# Shaping a nanobody interface, mutant by mutant

The starting design is a nanobody (VHH) with no well-defined position on its target, a putative glutathione-dependent formaldehyde-activating enzyme from Pseudomonadota. Until a design has a reliable pose, its residues cannot be assigned contacts. All structures and binding effects here are model predictions, not experimental findings.

Target sequence: MEICFITKRSRRIPNAWHFRFALNLVFTAQWFRFGGSVSCKVIMYLGSCLCGEVKYKLLSEPKKASNCHCTMCQKQHGAAFATYASLPKNDLVYISGLSALAEYNSSGSIVRKFCKVCGSSMEWGGSSQYPDWVSVAIATLDSPYKPNKIIDIQTDTKVCWLNYS

Starting nanobody: QVQLVESGGGLVQAGGSLRLSCAASGYTDDNYVMGWFRQAPGKEREGVAAMRMYYGSTLYADSVKGRFTISRDKGKNTVYLQMDSLKPEDTATYYCAAIDLRYDDPDKMHWGQGTQVTVSS

In silico complex, binder last:
Amino acid sequence: MEICFITKRSRRIPNAWHFRFALNLVFTAQWFRFGGSVSCKVIMYLGSCLCGEVKYKLLSEPKKASNCHCTMCQKQHGAAFATYASLPKNDLVYISGLSALAEYNSSGSIVRKFCKVCGSSMEWGGSSQYPDWVSVAIATLDSPYKPNKIIDIQTDTKVCWLNYS
Amino acid sequence: QVQLVESGGGLVQAGGSLRLSCAASGYTDDNYVMGWFRQAPGKEREGVAAMRMYYGSTLYADSVKGRFTISRDKGKNTVYLQMDSLKPEDTATYYCAAIDLRYDDPDKMHWGQGTQVTVSS
């Protein structure tokens, strides 16, 4: 994965630069890059809904993956759990079909986004604990992605019908 | 076709405040970034502040953090730059700018006409 910065020398900045590479830094570099003279290629992951109306790209690899067993995720996905791939929200860019992307405020600041044409769950976000993060439903990724591990969360409400305790 | 109309520049004493505004037309959704650059005579143009319209998230140049605030009207394509505690070094032409992040091409950036901000000591 290549990450571009405002200057040609930004990749050689010392270790303190890695600590300053916050979730918003990719977004910041893109803004200031358009005002500067640096040209870069961005590694992308592509994704889409079932009907293809909503398409997105990820400007970075998802940082973690989780299976959420809460009852809201079960109901929204019609499944035993929802599997998410999580990344900085500024790295998620919708490339088409934004008018078909509908929202539901399920609890507090949580927003669930889905394709209104086909029903595909697409995005989960708005957590007050992690306001700069967003999750995509991992199965909507079209690009190959294999997380190192998938963490189970909200296991108090796991379904009983998949023969798991 | 995208057009940017900015306003609000002027002359102000050091320590004072100004508010710039920029209205975008020609966008059909909020899948873009709006913000400001500035350029003082003899200097390179520099980014000041920006907002990703889809999420409302903001960023600021270090030189203006804590003094400048970018905001917007809800549901509209207008952003504001509130500039407080102004210093003589903030004197510049301020340009509103916008770009659709779906394009990775600086030639696709749209620019306003510029508005002068002058901060006297």

Numbering runs sequentially along each chain and follows no antibody scheme. Mutations are always in the binder, whose binding loops are CDR1, CDR2 and CDR3. Each mutant is made from and compared with the template, meaning the best design so far.

## Mutant 1

The mutations are Y to L at position 54 in CDR2, with A to F at position 97 and R to Q at position 102 in CDR3. None of the old residues has known contacts. The predicted verdict: destabilizing for binding, so the starting design remains the template. The mutant also lacks a reliable pose, leaving no contacts to explain the loss.

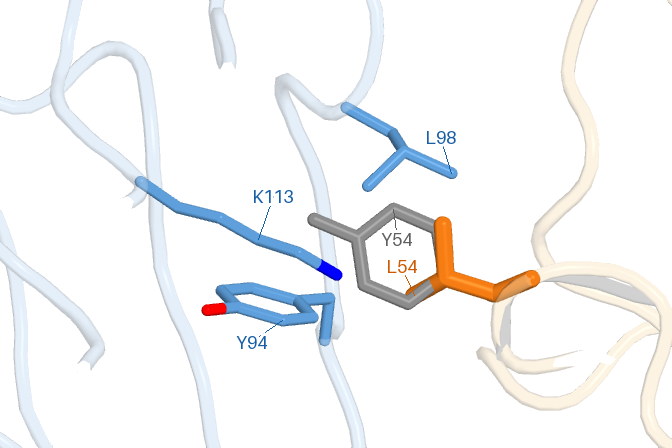
Y to L at position 54, with the old binder laid onto the new pose: old side chain in gray, new in orange, and target Y94, L98 and K113 in blue. In every panel, a dashed line is a polar contact in that particular model; a bond that most other predictions lack is treated as absent in the text.

## Mutant 2

G to W at position 35 in CDR1 joins R to T at position 102 and D to W at position 105 in CDR3, all sites without assigned partners. The thing to know about this set is that it weakens the predicted interaction, and it is dropped. Tryptophans offer plenty of surface to bury, but no clear docking arrangement emerges.

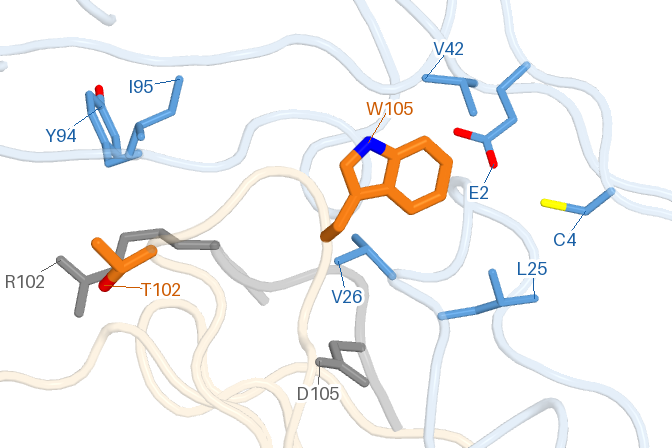
D to W at position 105 and R to T at position 102, in an overlay with target L25, V26, Y94 and I95.

## Mutant 3

This mutant changes Y to H at position 55 in CDR2 and D to F at position 104 in CDR3, neither with established contacts. Introducing the pair decreases computed affinity, so the template stays. One ring becomes smaller and more polar while an acid becomes hydrophobic, but the pose is too uncertain to show which matters.

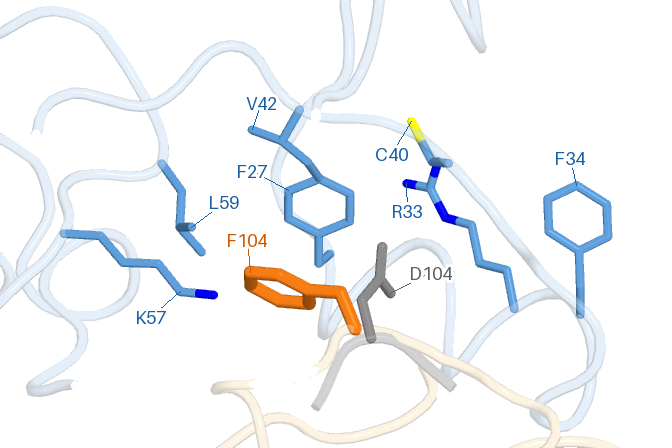
D to F at position 104, shown with target F27, R33, F34 and K57.

## Mutant 4

Both mutations fall in CDR2, whose placement is undefined: A to D at position 50 and R to M at position 52. With these included, the binder is expected to underperform the template, and neither is kept. The loop becomes more negative, though no dependable contacts link that to the result.

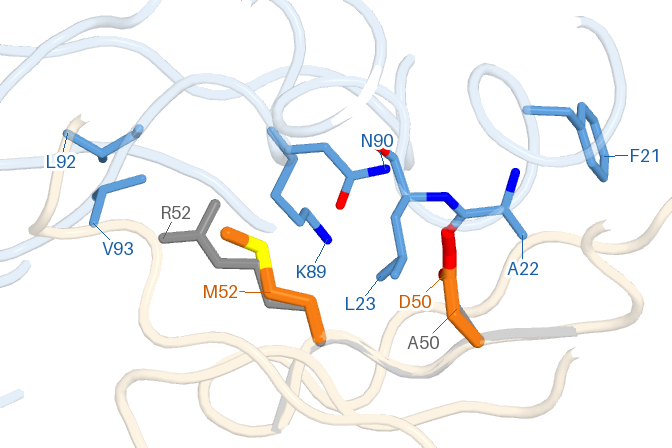
R to M at position 52 and A to D at position 50, in an overlay with target F21, A22, N90 and L92.

## Mutant 5

M to L at position 53 in CDR2 accompanies I to Y at position 99 and M to F at position 109 in CDR3. The old residues have no assigned partners. From what the model says, the set likely has little or no effect on binding, and the template is retained. All three sites stay largely hydrophobic, and the pose stays unresolved.

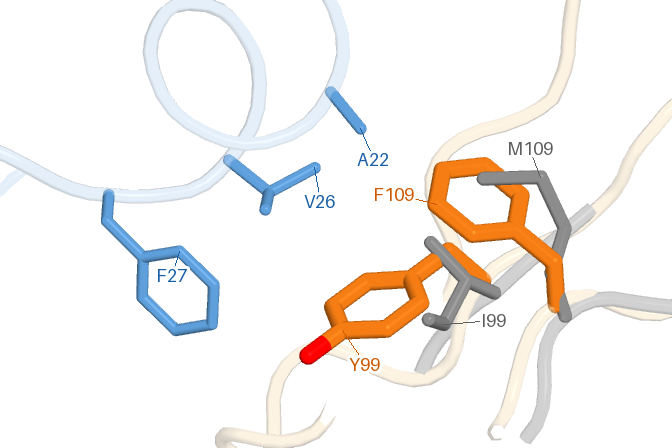
M to F at position 109 and I to Y at position 99, in an overlay with target A22, V26 and F27.

## Mutant 6

The mutations are A to M at position 50 and Y to F at position 55 in CDR2, plus I to L at position 99 in CDR3, again without known contacts. The predicted verdict: stabilizing for binding. This mutant becomes the template.

A defined pose now appears. Binder M50 lies against target F27 and W31, binder F55 rests on target K89 and L92, and binder L99 makes no consistent contact. Methionine plausibly reaches aromatic rings that alanine cannot, while phenylalanine, lacking tyrosine's hydroxyl, may better suit a leucine and the hydrocarbon stem of a lysine. Because the three mutations arrive together, none can take sole credit.

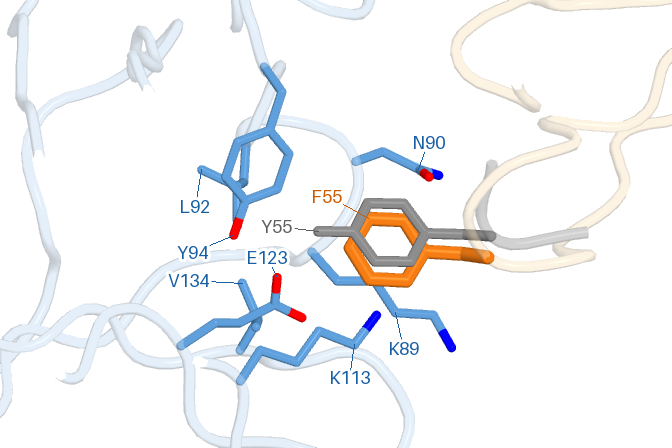
Y to F at position 55, shown with target K89, L92, Y94 and V134.

## Mutant 7

CDR2 receives R to E at position 52 and L to N at position 59. In the template, the arginine hydrogen-bonds to the backbone of target N90 and L92, and the leucine touches target F32. The thing to know about this pair is that it greatly weakens the modelled interaction, so it is discarded.

The defined pose is lost. Glutamate cannot donate hydrogen bonds to backbone carbonyls as arginine can, and asparagine is a poor substitute for leucine beside an aromatic ring. Either could be responsible.

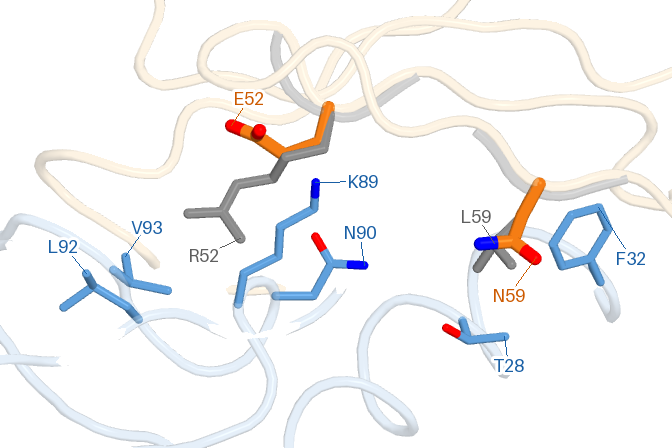
L to N at position 59 and R to E at position 52, in an overlay with target F32, N90 and L92.

## Mutant 8

Here R to I at position 52 is paired with D to K at position 104. The arginine bonds to the backbone of target N90 and L92, while the aspartate forms a salt bridge with target K57. Introducing these mutations sharply decreases predicted affinity, and the template stands.

No reliable pose remains. Isoleucine's side chain cannot hydrogen-bond, and the new lysine would face another positive charge, so two polar anchors probably fail together.

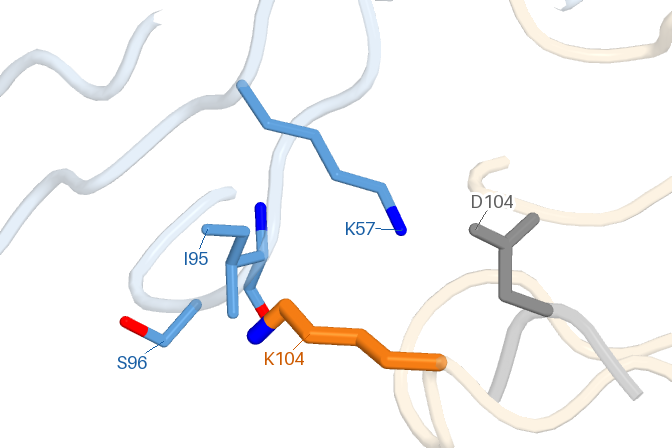
D to K at position 104, in an overlay with target K57, I95 and S96.

## Mutant 9

V to Y at position 33 in CDR1 comes with M to A at position 50 and F to Y at position 55. The valine and methionine both contact target F27 and W31, and the phenylalanine meets target K89 and L92. With these mutations included, the binder is expected to fall far below the template, which is kept.

The placement becomes uncertain. Positions 50 and 55 are back to their starting residues, consistent with their mattering in mutant 6, but a bulky tyrosine at position 33 could also crowd the interface.

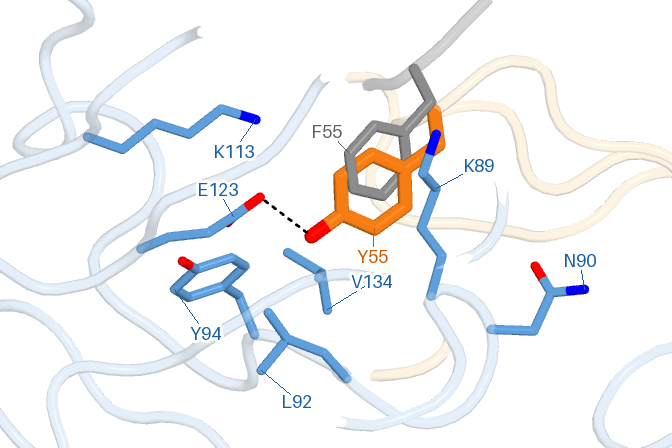
F to Y at position 55, shown with target K89, L92, Y94 and V134.

## Mutant 10

The mutations are F to E at position 55, which touches target K89 and L92, and R to W at position 102, which leans on target I95. From what the model says, they likely diminish binding severely, and neither carries forward.

The model cannot place this mutant reliably. Glutamate may look like a partner for target K89, but it probably sacrifices the ring's nonpolar packing. Rigid tryptophan may also fail to fit where flexible arginine does.

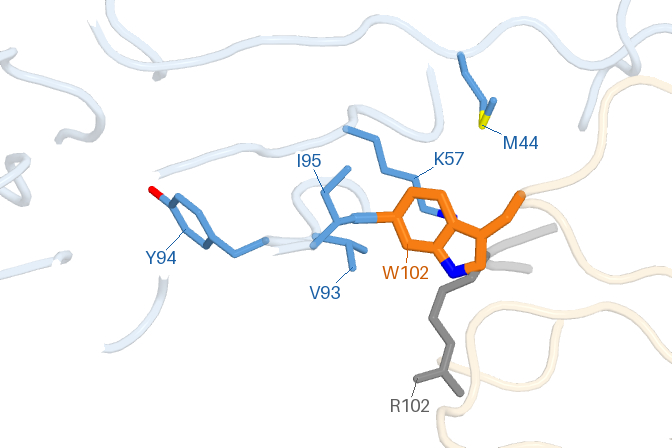
R to W at position 102, shown with target K57, V93, Y94 and I95.

## Mutant 11

This mutant combines G to W at position 35 with R to D at position 102. The glycine only grazes target W31, and the arginine lies against target I95. The predicted verdict: strongly destabilizing for binding, leaving the template unchanged.

There is no clear pose to inspect. A glycine site may have little room for a large ring, and aspartate lacks both arginine's long stem and its positive charge.

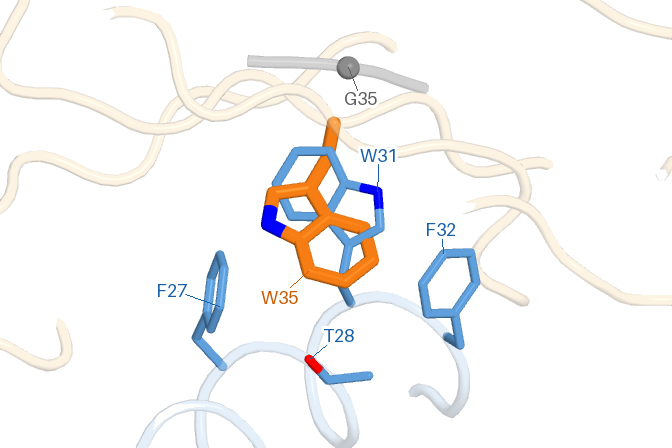
G to W at position 35, in an overlay with target F27, W31 and F32.

## Mutant 12

V to I at position 33 is combined with S to R at position 57 in CDR2. The valine sits against target F27 and W31, and the serine hydrogen-bonds to target N90. The thing to know about this combination is that it greatly weakens the predicted interaction, so it is set aside.

The binder loses its defined placement. Arginine may be too long for the close hydrogen bond that serine makes. Isoleucine adds only one carbon, though this mutant alone cannot separate the two effects.

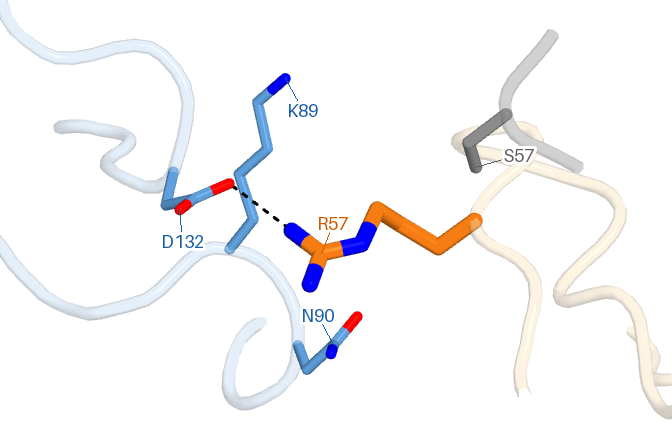
S to R at position 57, shown with target K89, N90 and D132.

## Mutant 13

The mutations are G to K at position 35, which brushes target W31, and R to N at position 52, which bonds to the backbone of target N90 and L92. Introducing them steeply decreases computed affinity, and both are dropped.

Again the pose is unresolved. Asparagine can donate hydrogen bonds but may not reach far enough, while lysine would bring bulk and charge to an aromatic patch.

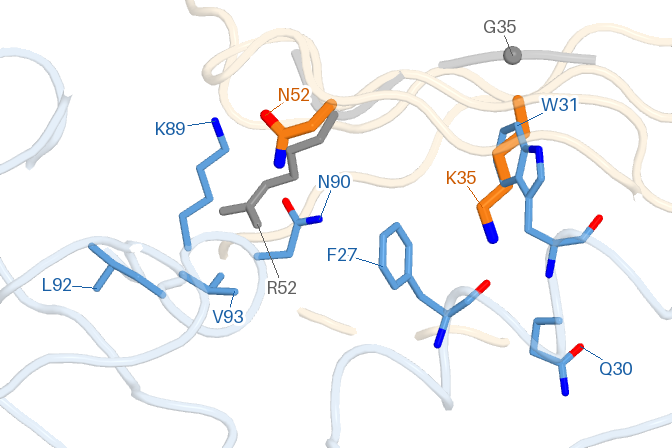
R to N at position 52 and G to K at position 35, in an overlay with target F27, W31, N90 and L92.

## Mutant 14

CDR1 receives N to E at position 31 and V to I at position 33. The asparagine hydrogen-bonds to the backbone of target Y94 and touches target L98, while the valine contacts target F27 and W31. With both mutations included, the binder is expected to outbind the template, and it takes over that role.

The pose shifts, putting binder E31 against target V93 and Y94, and binder I33 against target A22. The gain may come from this reseating rather than any single contact. The same isoleucine appears in mutant 12, which points to the arginine at position 57 as the likelier problem there.

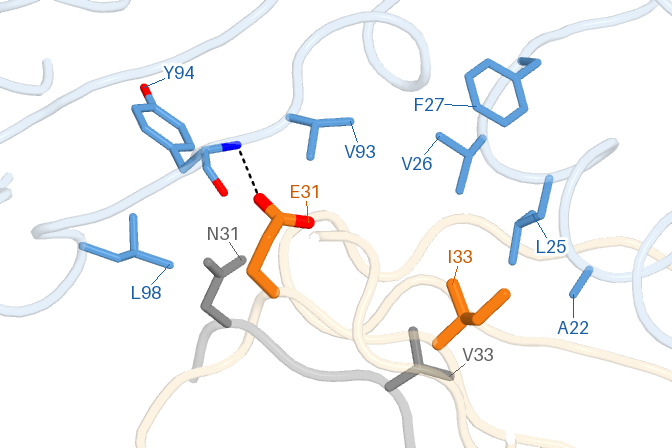
N to E at position 31 and V to I at position 33, shown with target A22, F27, V93, Y94 and L98.

## Mutant 15

D to A at position 30 in CDR1 accompanies R to K at position 102. The aspartate makes only glancing contact with target L98, and the arginine rests on target I95. From what the model says, the pair likely enhances binding greatly, and this mutant becomes the template.

The binder shifts again, with its A30 and K102 both against target I95. Binder E31 loses its contact with target V93, but the unmutated binder D29 now touches target G97 and forms backbone-to-backbone hydrogen bonds with target G97 and L98. A small, nonpolar alanine may let CDR1 settle closer, while lysine preserves a long, positive side chain. Their separate contributions are unknown.

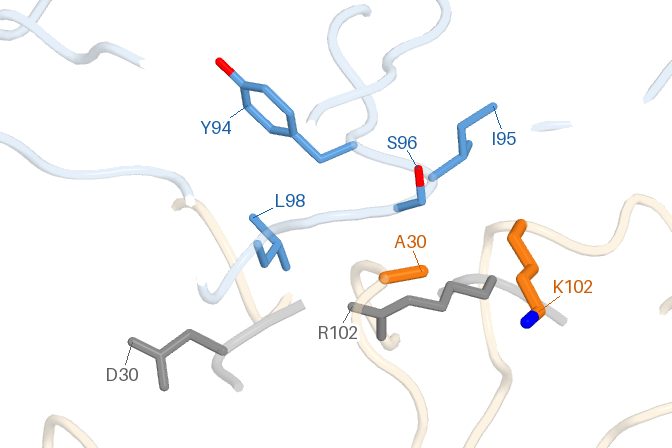
R to K at position 102 and D to A at position 30, shown with target Y94, I95, S96 and L98.

## Mutant 16

The mutations are R to V at position 52 and D to M at position 105. The arginine lies against target N90 and bonds to the backbone of target N90 and L92, whereas the aspartate has no consistent partner. The predicted verdict: strongly destabilizing for binding, so the template is kept.

No dependable pose survives. Losing the arginine's hydrogen bonds is the likelier cause, although an indirect effect from position 105 cannot be excluded.

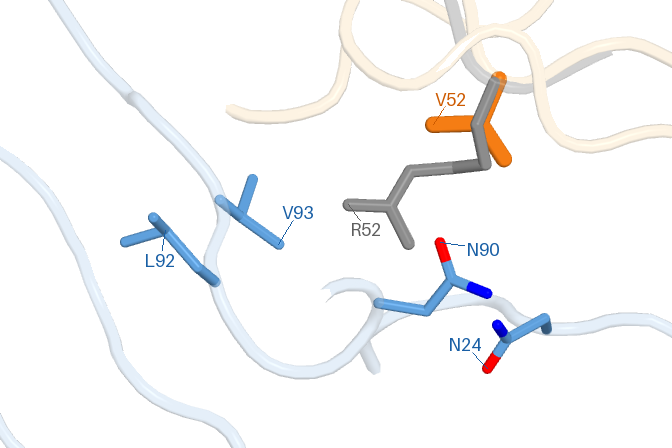
R to V at position 52, in an overlay with target N24, N90, L92 and V93.

## The resulting design

The best design overall is mutant 15: QVQLVESGGGLVQAGGSLRLSCAASGYTDAEYIMGWFRQAPGKEREGVAMMRMYFGSTLYADSVKGRFTISRDKGKNTVYLQMDSLKPEDTATYYCAALDLKYDDPDKMHWGQGTQVTVSS

It carries the mutations of mutants 6, 14 and 15, giving A30, E31, I33, M50, F55, L99 and K102. It is predicted to bind far better than the starting design, and its interface is modelled with confidence.

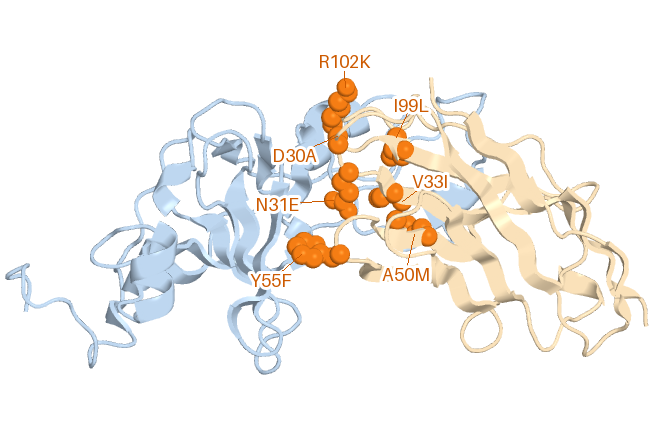
The whole final complex, with the target in pale blue, the binder in pale orange and side chains that differ from the start as orange spheres.

## What this target wants from a binder

The predictions favor a CDR1 that pairs with the target's backbone. Binder D29 makes main-chain hydrogen bonds with target G97 and L98 and also bonds to target S99, while binder E31 pairs its backbone with that of target Y94. Against target I95, the favored combination is a small nonpolar residue at position 30 and a long, positive one at position 102.

In CDR2, they favor arginine at position 52, reaching the backbone of target N90 and L92, and a small hydrogen-bonding serine at position 57 beside target N90. Aromatic rings complete this patch. Binder F55 covers target K89, L92 and V134, while binder Y54 lies among target Y94, L98 and L101 and hydrogen-bonds to target K113 and E123.

Hydrophobic side chains are favored along the target stretch from F21 to W31, although the partners change as the pose moves. In the final model, binder I33, M50 and L59 meet target L25, F21 and N24, respectively, and binder P106 meets target F27 and W31. Elsewhere in CDR3, binder L101 touches target V93 and bonds through its backbone to target K57, which also forms a salt bridge with the acidic binder D104.

The predictions disfavor every mutant that replaces binder R52 or D104, puts a large residue at position 35 or 57, makes position 55 more polar, or removes the positive charge at position 102. Each of these comes with other mutations, so they are patterns to avoid rather than isolated effects, with the most repeated evidence at positions 52 and 102.